# Minibinder mutants against RNA polymerase subunit sigma-70

The target is RNA polymerase subunit sigma-70 from Bacteroidota, possibly a single domain of it.

Target sequence: MQRENHSKTSDEELIRLIVHENKTSLFELLYRRYFNKVMDKCYSFIKDKQQAEDFANDILTRAYEKLPGFKGNSSFSSWLYSITYNYSIDYLRLKKKLHYPNWNKQNEIPDIIDESETDLEDFKYENLLAILEIIHPEEKALLLMKYQDNLSGKLIAETLRITEDAVKMRLKRARTRVIYLYKKTHPKD

Starting binder: SLAAKVRAIRRAKREYEARHPGASSDEVHEHLWQALKRIVEEEGMGMTEREKGILFAVIMFLISLLE

Predicted complex (target, then binder):
Amino acid sequence: MQRENHSKTSDEELIRLIVHENKTSLFELLYRRYFNKVMDKCYSFIKDKQQAEDFANDILTRAYEKLPGFKGNSSFSSWLYSITYNYSIDYLRLKKKLHYPNWNKQNEIPDIIDESETDLEDFKYENLLAILEIIHPEEKALLLMKYQDNLSGKLIAETLRITEDAVKMRLKRARTRVIYLYKKTHPKD
Amino acid sequence: SLAAKVRAIRRAKREYEARHPGASSDEVHEHLWQALKRIVEEEGMGMTEREKGILFAVIMFLISLLE
Repeated sequence: MQRENHSKTSDEELIRLIVHENKTSLFELLYRRYFNKVMDKCYSFIKDKQQAEDFANDILTRAYEKLPGFKGNSSFSSWLYSITYNYSIDYLRLKKKLHYPNWNKQNEIPDIIDESETDLEDFKYENLLAILEIIHPEEKALLLMKYQDNLSGKLIAETLRITEDAVKMRLKRARTRVIYLYKKTHPKD
Repeated sequence: SLAAKVRAIRRAKREYEARHPGASSDEVHEHLWQALKRIVEEEGMGMTEREKGILFAVIMFLISLLE
């Protein structure tokens, strides 16, 4: 007799049933909940629909294999998205599609974007989206992990294998770069 | 409007910080993310989940600049 009423069961309770009660067929429910979300995130980086679908399948397979090691220190969605971001960035590194701007660190983009420049009417949604597509993919991933997917600084640090202080510094640099590029490509007058 | 959403979340930030003066930046961020989730759910009719997610990212990004 199948249990058809698990559609409302939390991710965390499904994981408990899968891992501790060996109800492994219940992973199909997690797969269905997350497949399109994972695929959409992959597509954000690789821009190929078929490849994004293939990646989503591989990522969810890896998540299933790693599930016994999931400690519950974060939500399942946050944990799954961390795997997704790592997979996508590792792919881009392997294909050498990551562009490291050859910019001199002495000419580094200034940190002095201050609050006097905070007229909200200066920022257009479509222009910000365009800037996210021209920054380094690792910076894009960092901004999306923090601001789209609400991953904690601790989880981001674990995912990237850096310190939490380094996450804060890299987030600050990524924000500054987006604003610098925005004002450079969309001057007010 | 984007500006209206940003202003609403900035107001929520100030109110939360007044009630919780010892809150960490992560605790404040979580509170704002939940407040924004409510706003987007109310106004997100006709948007895909991907579009909603990017709207979250844009608004939270702009709030981080205005600190």

All structures and binding outcomes here are computed predictions, not assay measurements.

## V6L + F61E

Against the starting baseline, V6L + F61E is predicted to make a much poorer binder. Originally, V6 in binder helix 1 touches target L120, while F61 in helix 3 lies against target Y147, R175, V178 and I179. The mutant has no reliable pose. Placing a charge in that largely nonpolar pocket is the likely cost, though V6L may contribute.

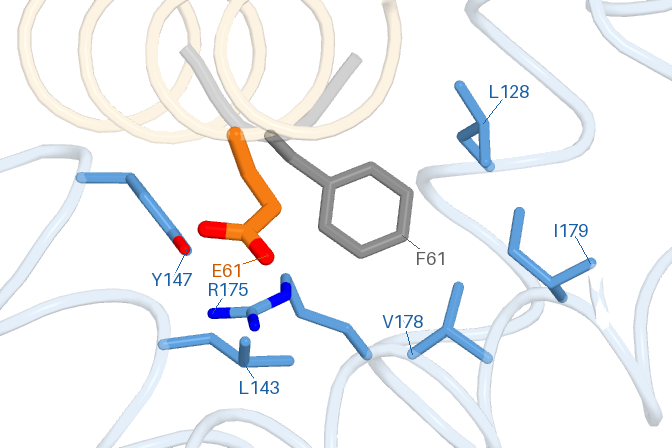
F61E overlaid on the earlier pose near Y147, R175, V178 and I179, with the old side chain gray, the new one orange and target residues blue. Throughout, dashed lines are the polar contacts of just the one model drawn; a bond that most other predictions lack is treated as absent in the text.

## M60D

With M60D, predicted affinity roughly matches the baseline, which stays. Aspartate keeps methionine's contact with target Y147, suggesting that this helix 3 position does not require a hydrophobic side chain.

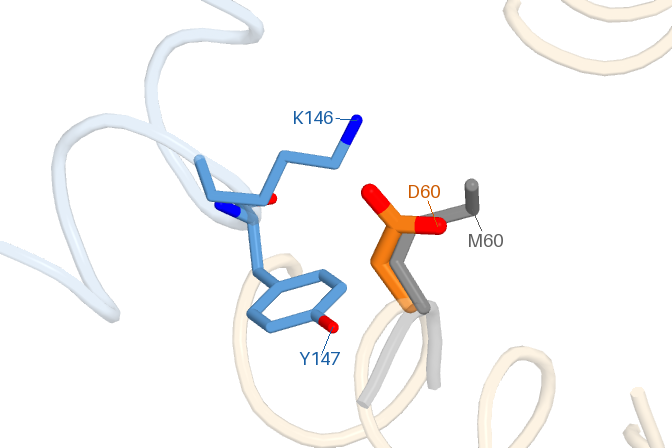
M60D beside target K146 and Y147.

## E30M + F61K

The computed outcome of E30M + F61K is a large loss of binding, with no dependable pose. E30M removes the helix 2 carboxylate that hydrogen-bonds to target N150, and F61K again exchanges the ring for a charge. Either could be responsible.

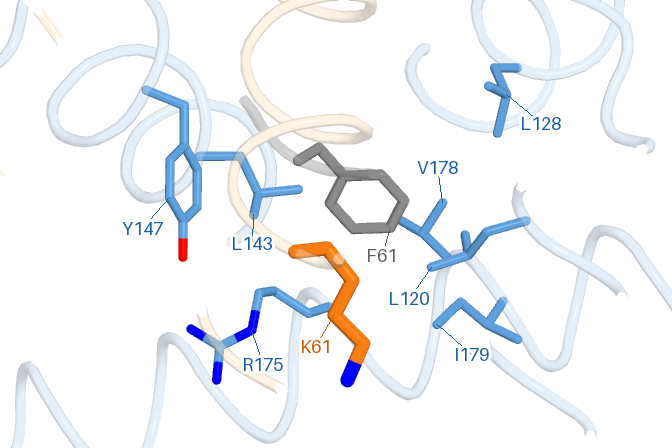
F61K among target Y147, R175, V178 and I179.

## F61R

F61R alone is predicted to leave the binder far weaker, and its placement becomes uncertain. Arginine probably suits target V178 and I179 poorly and may repel target R175. Losing this phenylalanine to a charged residue is thus enough to disrupt the model.

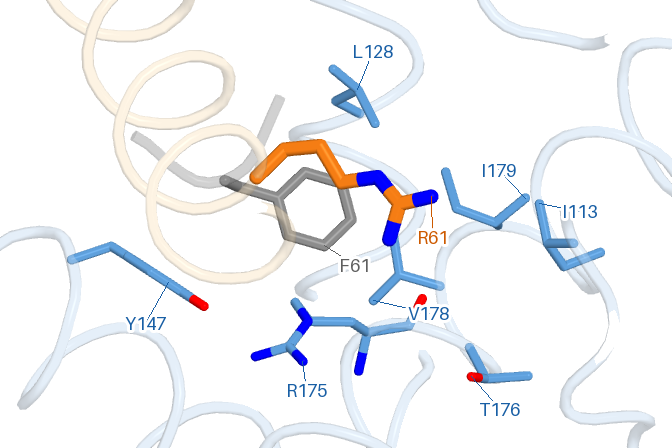
F61R overlaid on the earlier pose near target Y147, R175, V178 and I179.

## A57N + M60I

With A57N + M60I, predicted affinity falls far below the baseline and no convincing pose emerges. A57 in helix 3 normally sits against target Y147 and Q148, where a polar amide may fit badly. Isoleucine, branched close to the backbone, could also disturb position 60's contact with target Y147.

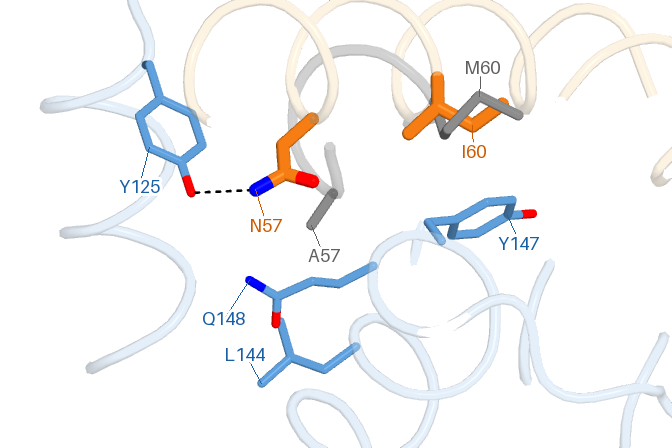
A57N + M60I near target L144, Y147 and Q148.

## L65R

The modelled outcome of L65R is a loss of binding, again without a trustworthy pose. L65, near the end of helix 3, rests on target F123 and I179, a greasy surface that probably accommodates charge poorly.

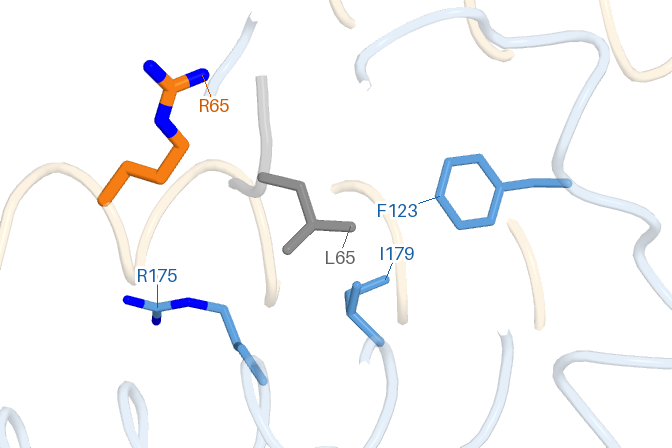
L65R overlaid on the earlier pose near target F123, R175 and I179.

## L2F

Against the baseline, L2F is predicted to give a much better binder. Leucine in helix 1 only grazes target F123 and Y125, whereas phenylalanine settles against Y125, plausibly gaining from ring-to-ring packing. Binder W33 also gains a hydrogen bond to the target Q148 backbone, although binder A3 and I54 release target L120 and Y125, respectively. Binder R50 now lies near the like-charged target K47. L2F becomes the baseline.

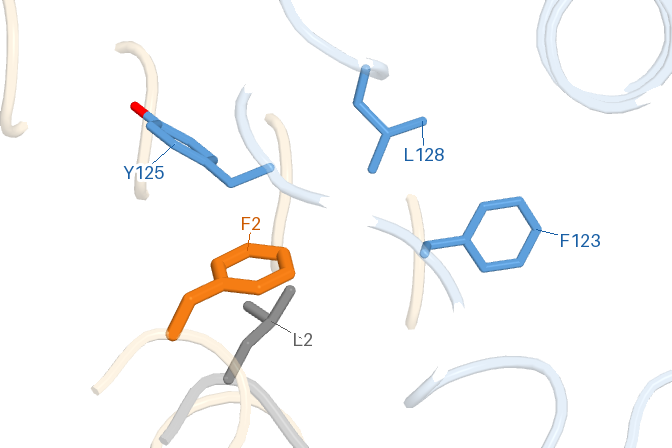
L2F beside target F123, Y125 and L128.

## L65F

With L65F, predicted affinity drops sharply. In this baseline, leucine touches target E115, R175 and I179; phenylalanine keeps only R175 and I179. Binder H29 and S64 lose hydrogen bonds to the target K146 backbone and Y147, respectively, suggesting that the bulkier ring unseats its surroundings.

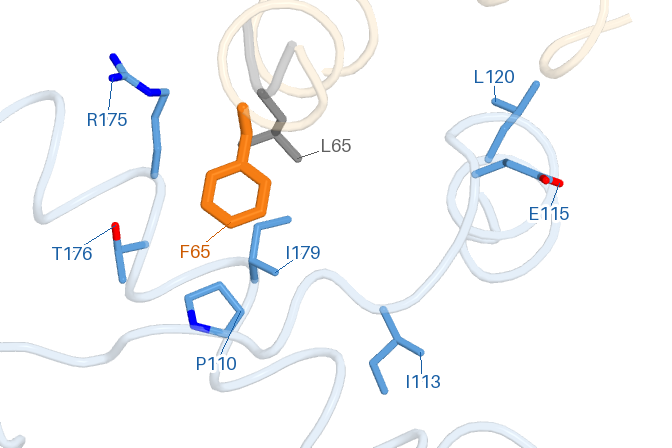
L65F near target E115, R175 and I179.

## M60E

The computed outcome of M60E is a large loss of binding. Methionine's contact with target Y147 gives way to an unreliable pose. Charge alone is an inadequate explanation, since aspartate is tolerated in the starting design. Side-chain length or the changed baseline may matter, but the contacts do not settle it.

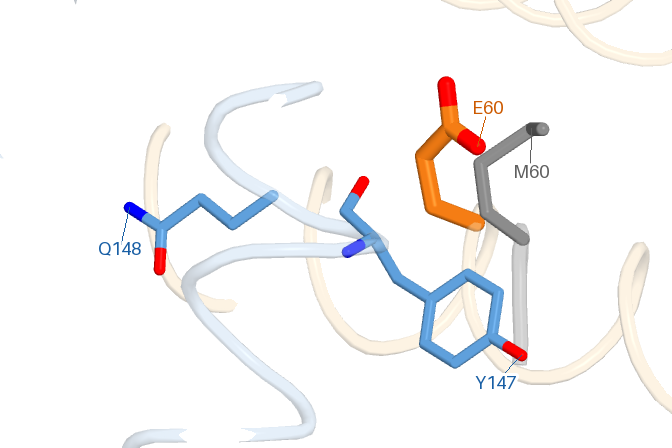
M60E near target Y147 and Q148.

## F61G

F61G is predicted to leave the binder weaker than the baseline. Packing against target Y147, R175, V178 and I179 disappears, leaving a backbone hydrogen bond to R175. Binder H29 and W33 also lose hydrogen bonds, while F2 gains contacts. A pose survives, so emptying this pocket may be less disruptive than putting a charge in it.

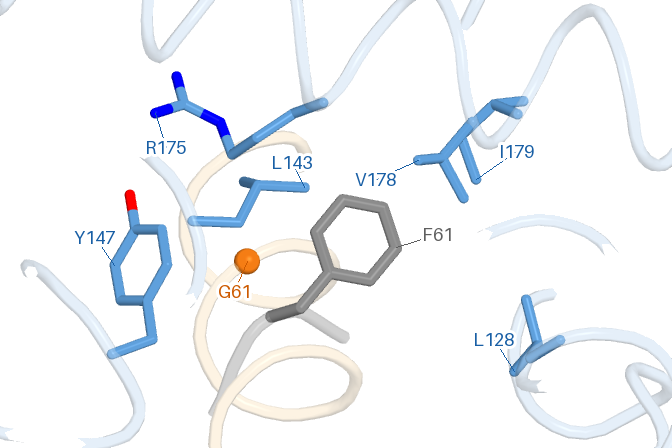
F61G amid target Y147, R175, V178 and I179.

## R50N + F56N

With R50N + F56N in helix 3, predicted affinity rises above the baseline. N50 keeps arginine's contact with target D40, gives up target Y43 and removes the positive charge near target K47. Position 56 only skims target Y147 and Q148 before and after, and binder I54 loses target L129. Relief of repulsion is plausible, but neither mutation is tested alone. Both join L2F in the baseline.

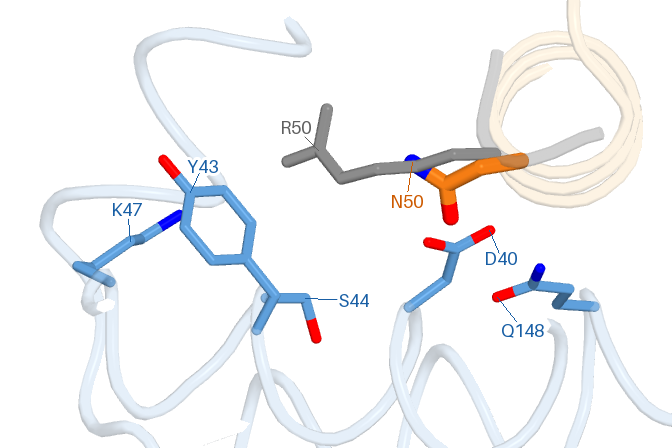
R50N near target D40, Y43 and K47.

## F2L + L65F

The modelled outcome of F2L + L65F is a large loss of binding. L2 touches target F123, K124 and Y125 but lacks a ring to set against the tyrosine. F65 trades leucine's contacts with target L120, F123 and R175 for E115 and T118, keeping I179. This shift away from nonpolar partners may hurt, though the pair cannot separate the two effects.

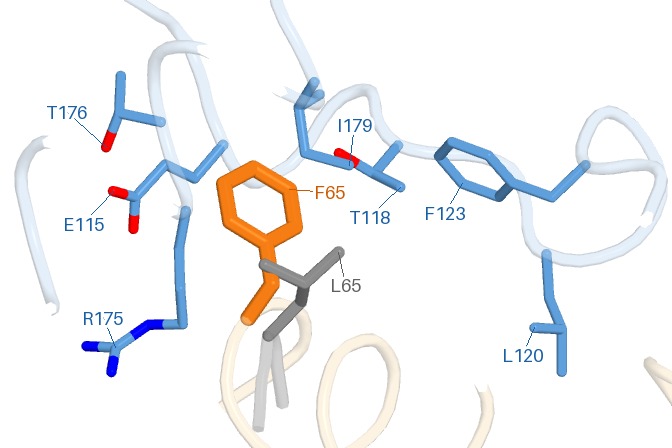
L65F near target E115, T118, F123 and I179.

## F2L

F2L by itself is predicted to make a much poorer binder. Leucine again spreads over target F123, K124 and Y125, while binder R7 loses packing with target E121 and binder H29 with target K146 and Y147. Touching more residues at position 2 apparently cannot replace the aromatic contact with Y125.

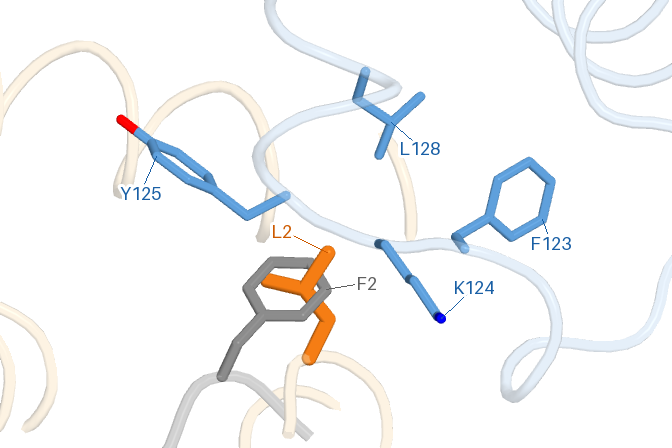
F2L beside target F123, K124 and Y125.

## W33N

With W33N, predicted affinity is far below the baseline. Tryptophan in helix 2 hydrogen-bonds to the backbone of target Y147 and Q148 and lies against target N150. Asparagine makes no lasting contact, probably because it is too short, and binder H29 loses its packing on target K146 and Y147.

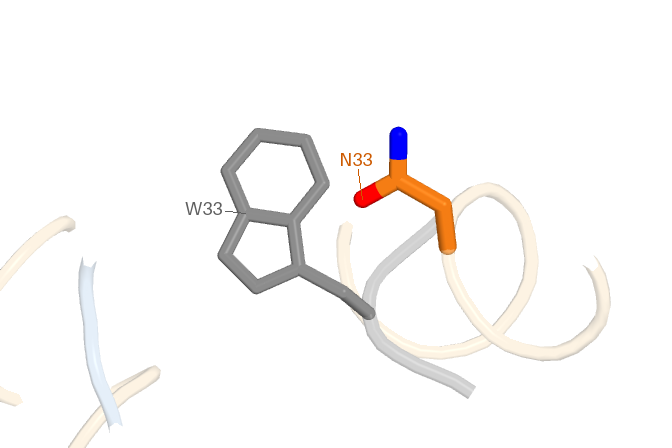
W33N, with the old binder overlaid on the new pose and no target residue near enough to draw.

## W33Y

The computed outcome of W33Y is no real change in binding, so W33 stays. Tyrosine loses the bond to the target Y147 backbone but retains the Q148 bond and N150 packing. A long aromatic side chain carrying a hydrogen-bond donor appears sufficient.

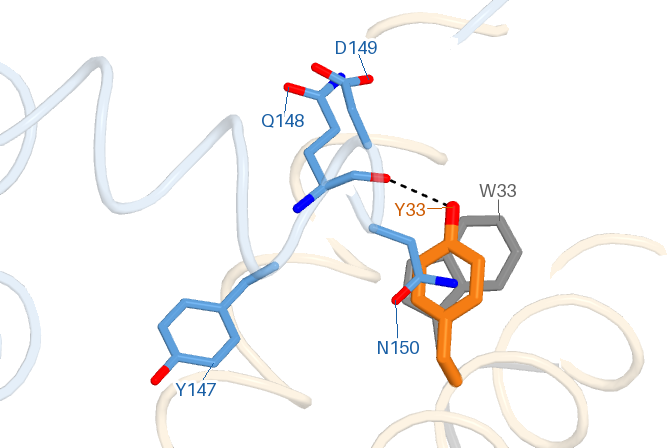
W33Y beside target Y147, Q148 and N150.

## A57F + L65F

Against the baseline, A57F + L65F is predicted to give a poorer binder. F57 keeps target Y147 and Q148 and reaches target L128, L132, L143 and L144. F65 again loses target L120 and F123, and binder F2 leaves target Y125. L65F is a reasonable suspect given its predicted cost alone, but F57 may contribute.

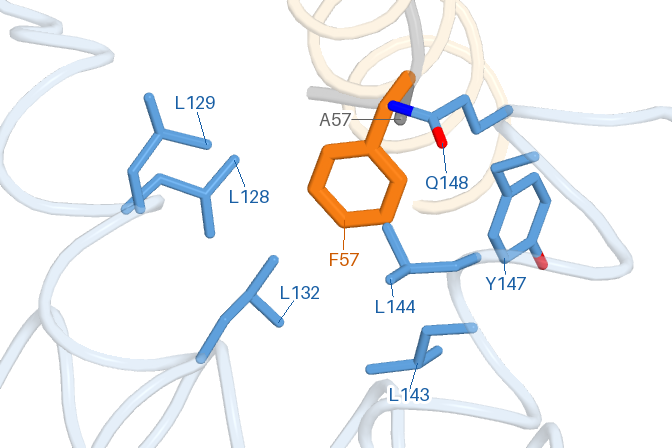
A57F among target L128, L132, L143 and L144.

## N50R + A57F

With N50R + A57F, predicted affinity is about level with the baseline, which is retained. F57 reaches target L129, L132, L143 and L144, while R50 scarcely meets target D40. Binder F2 again leaves target Y125, and W33 loses its bonds to the target backbone. New hydrophobic packing may offset these losses, but the effect of F57 alone remains unknown.

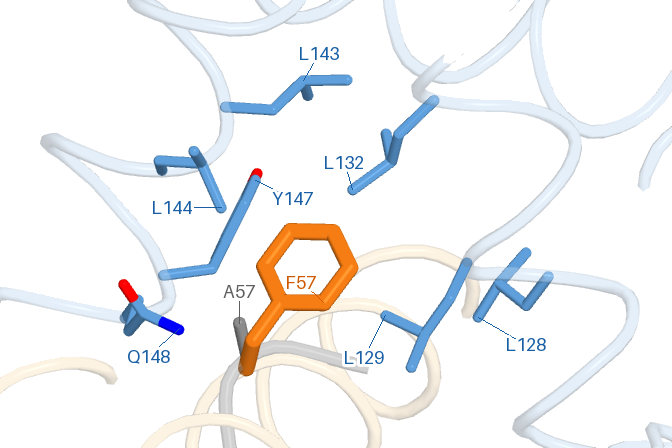
A57F among target L129, L132, L143 and L144.

## G53L + S64E

The modelled outcome of G53L + S64E is a large loss of binding, with no credible pose. In helix 3, G53 just brushes target Q148, and S64 packs against and hydrogen-bonds to target Y147. Leucine may crowd the former site, or glutamate may spoil the latter.

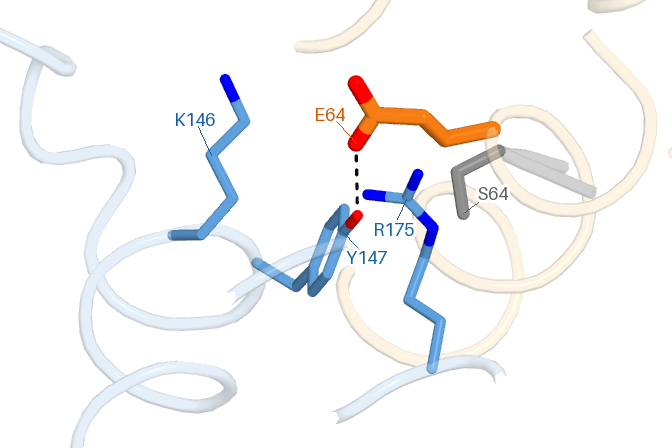
S64E near target K146, Y147 and R175.

## Final design

The best design carries L2F + R50N + F56N. It is predicted to bind far better than the start, with a confidently modelled interface.

Final binder: SFAAKVRAIRRAKREYEARHPGASSDEVHEHLWQALKRIVEEEGMGMTENEKGILNAVIMFLISLLE

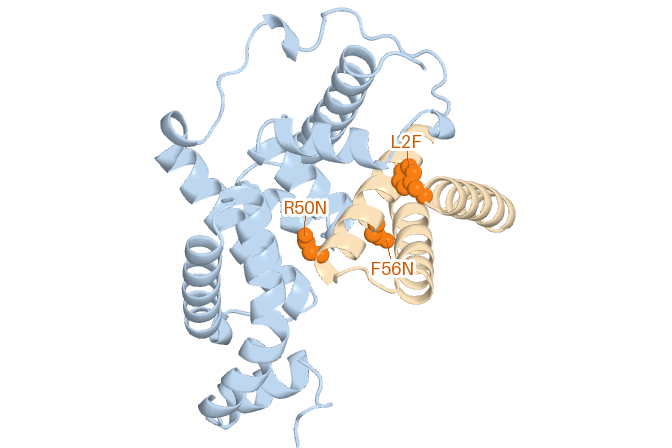
The final complex, with the target pale blue, the binder pale orange and side chains that differ from the start as orange spheres.

## What this target wants

The predictions favor a hydrophobic face on binder helix 3. F61 fills the pocket of target Y147, R175, V178 and I179, and L65 covers target L120, F123 and I179. Binder V58, L62 and L66 extend this face, though they are not varied. Avoid charge or glycine at 61, and arginine or phenylalanine at 65.

Beside that core, the models prefer phenylalanine to leucine at binder position 2, against target Y125. They also favor tryptophan or tyrosine at 33, long enough to hydrogen-bond to the target Q148 backbone, over asparagine.

Other preferences are less certain. Asparagines at binder positions 50 and 56 help as a pair, possibly by removing positive charge near target K47. Position 57 can accommodate phenylalanine, with no demonstrated gain over alanine. Position 60 accepts aspartate in the starting design, but glutamate is disfavored alongside F2. Binder E30, G53 and S64 are changed only in unfavorable pairs, so keeping them is the cautious choice.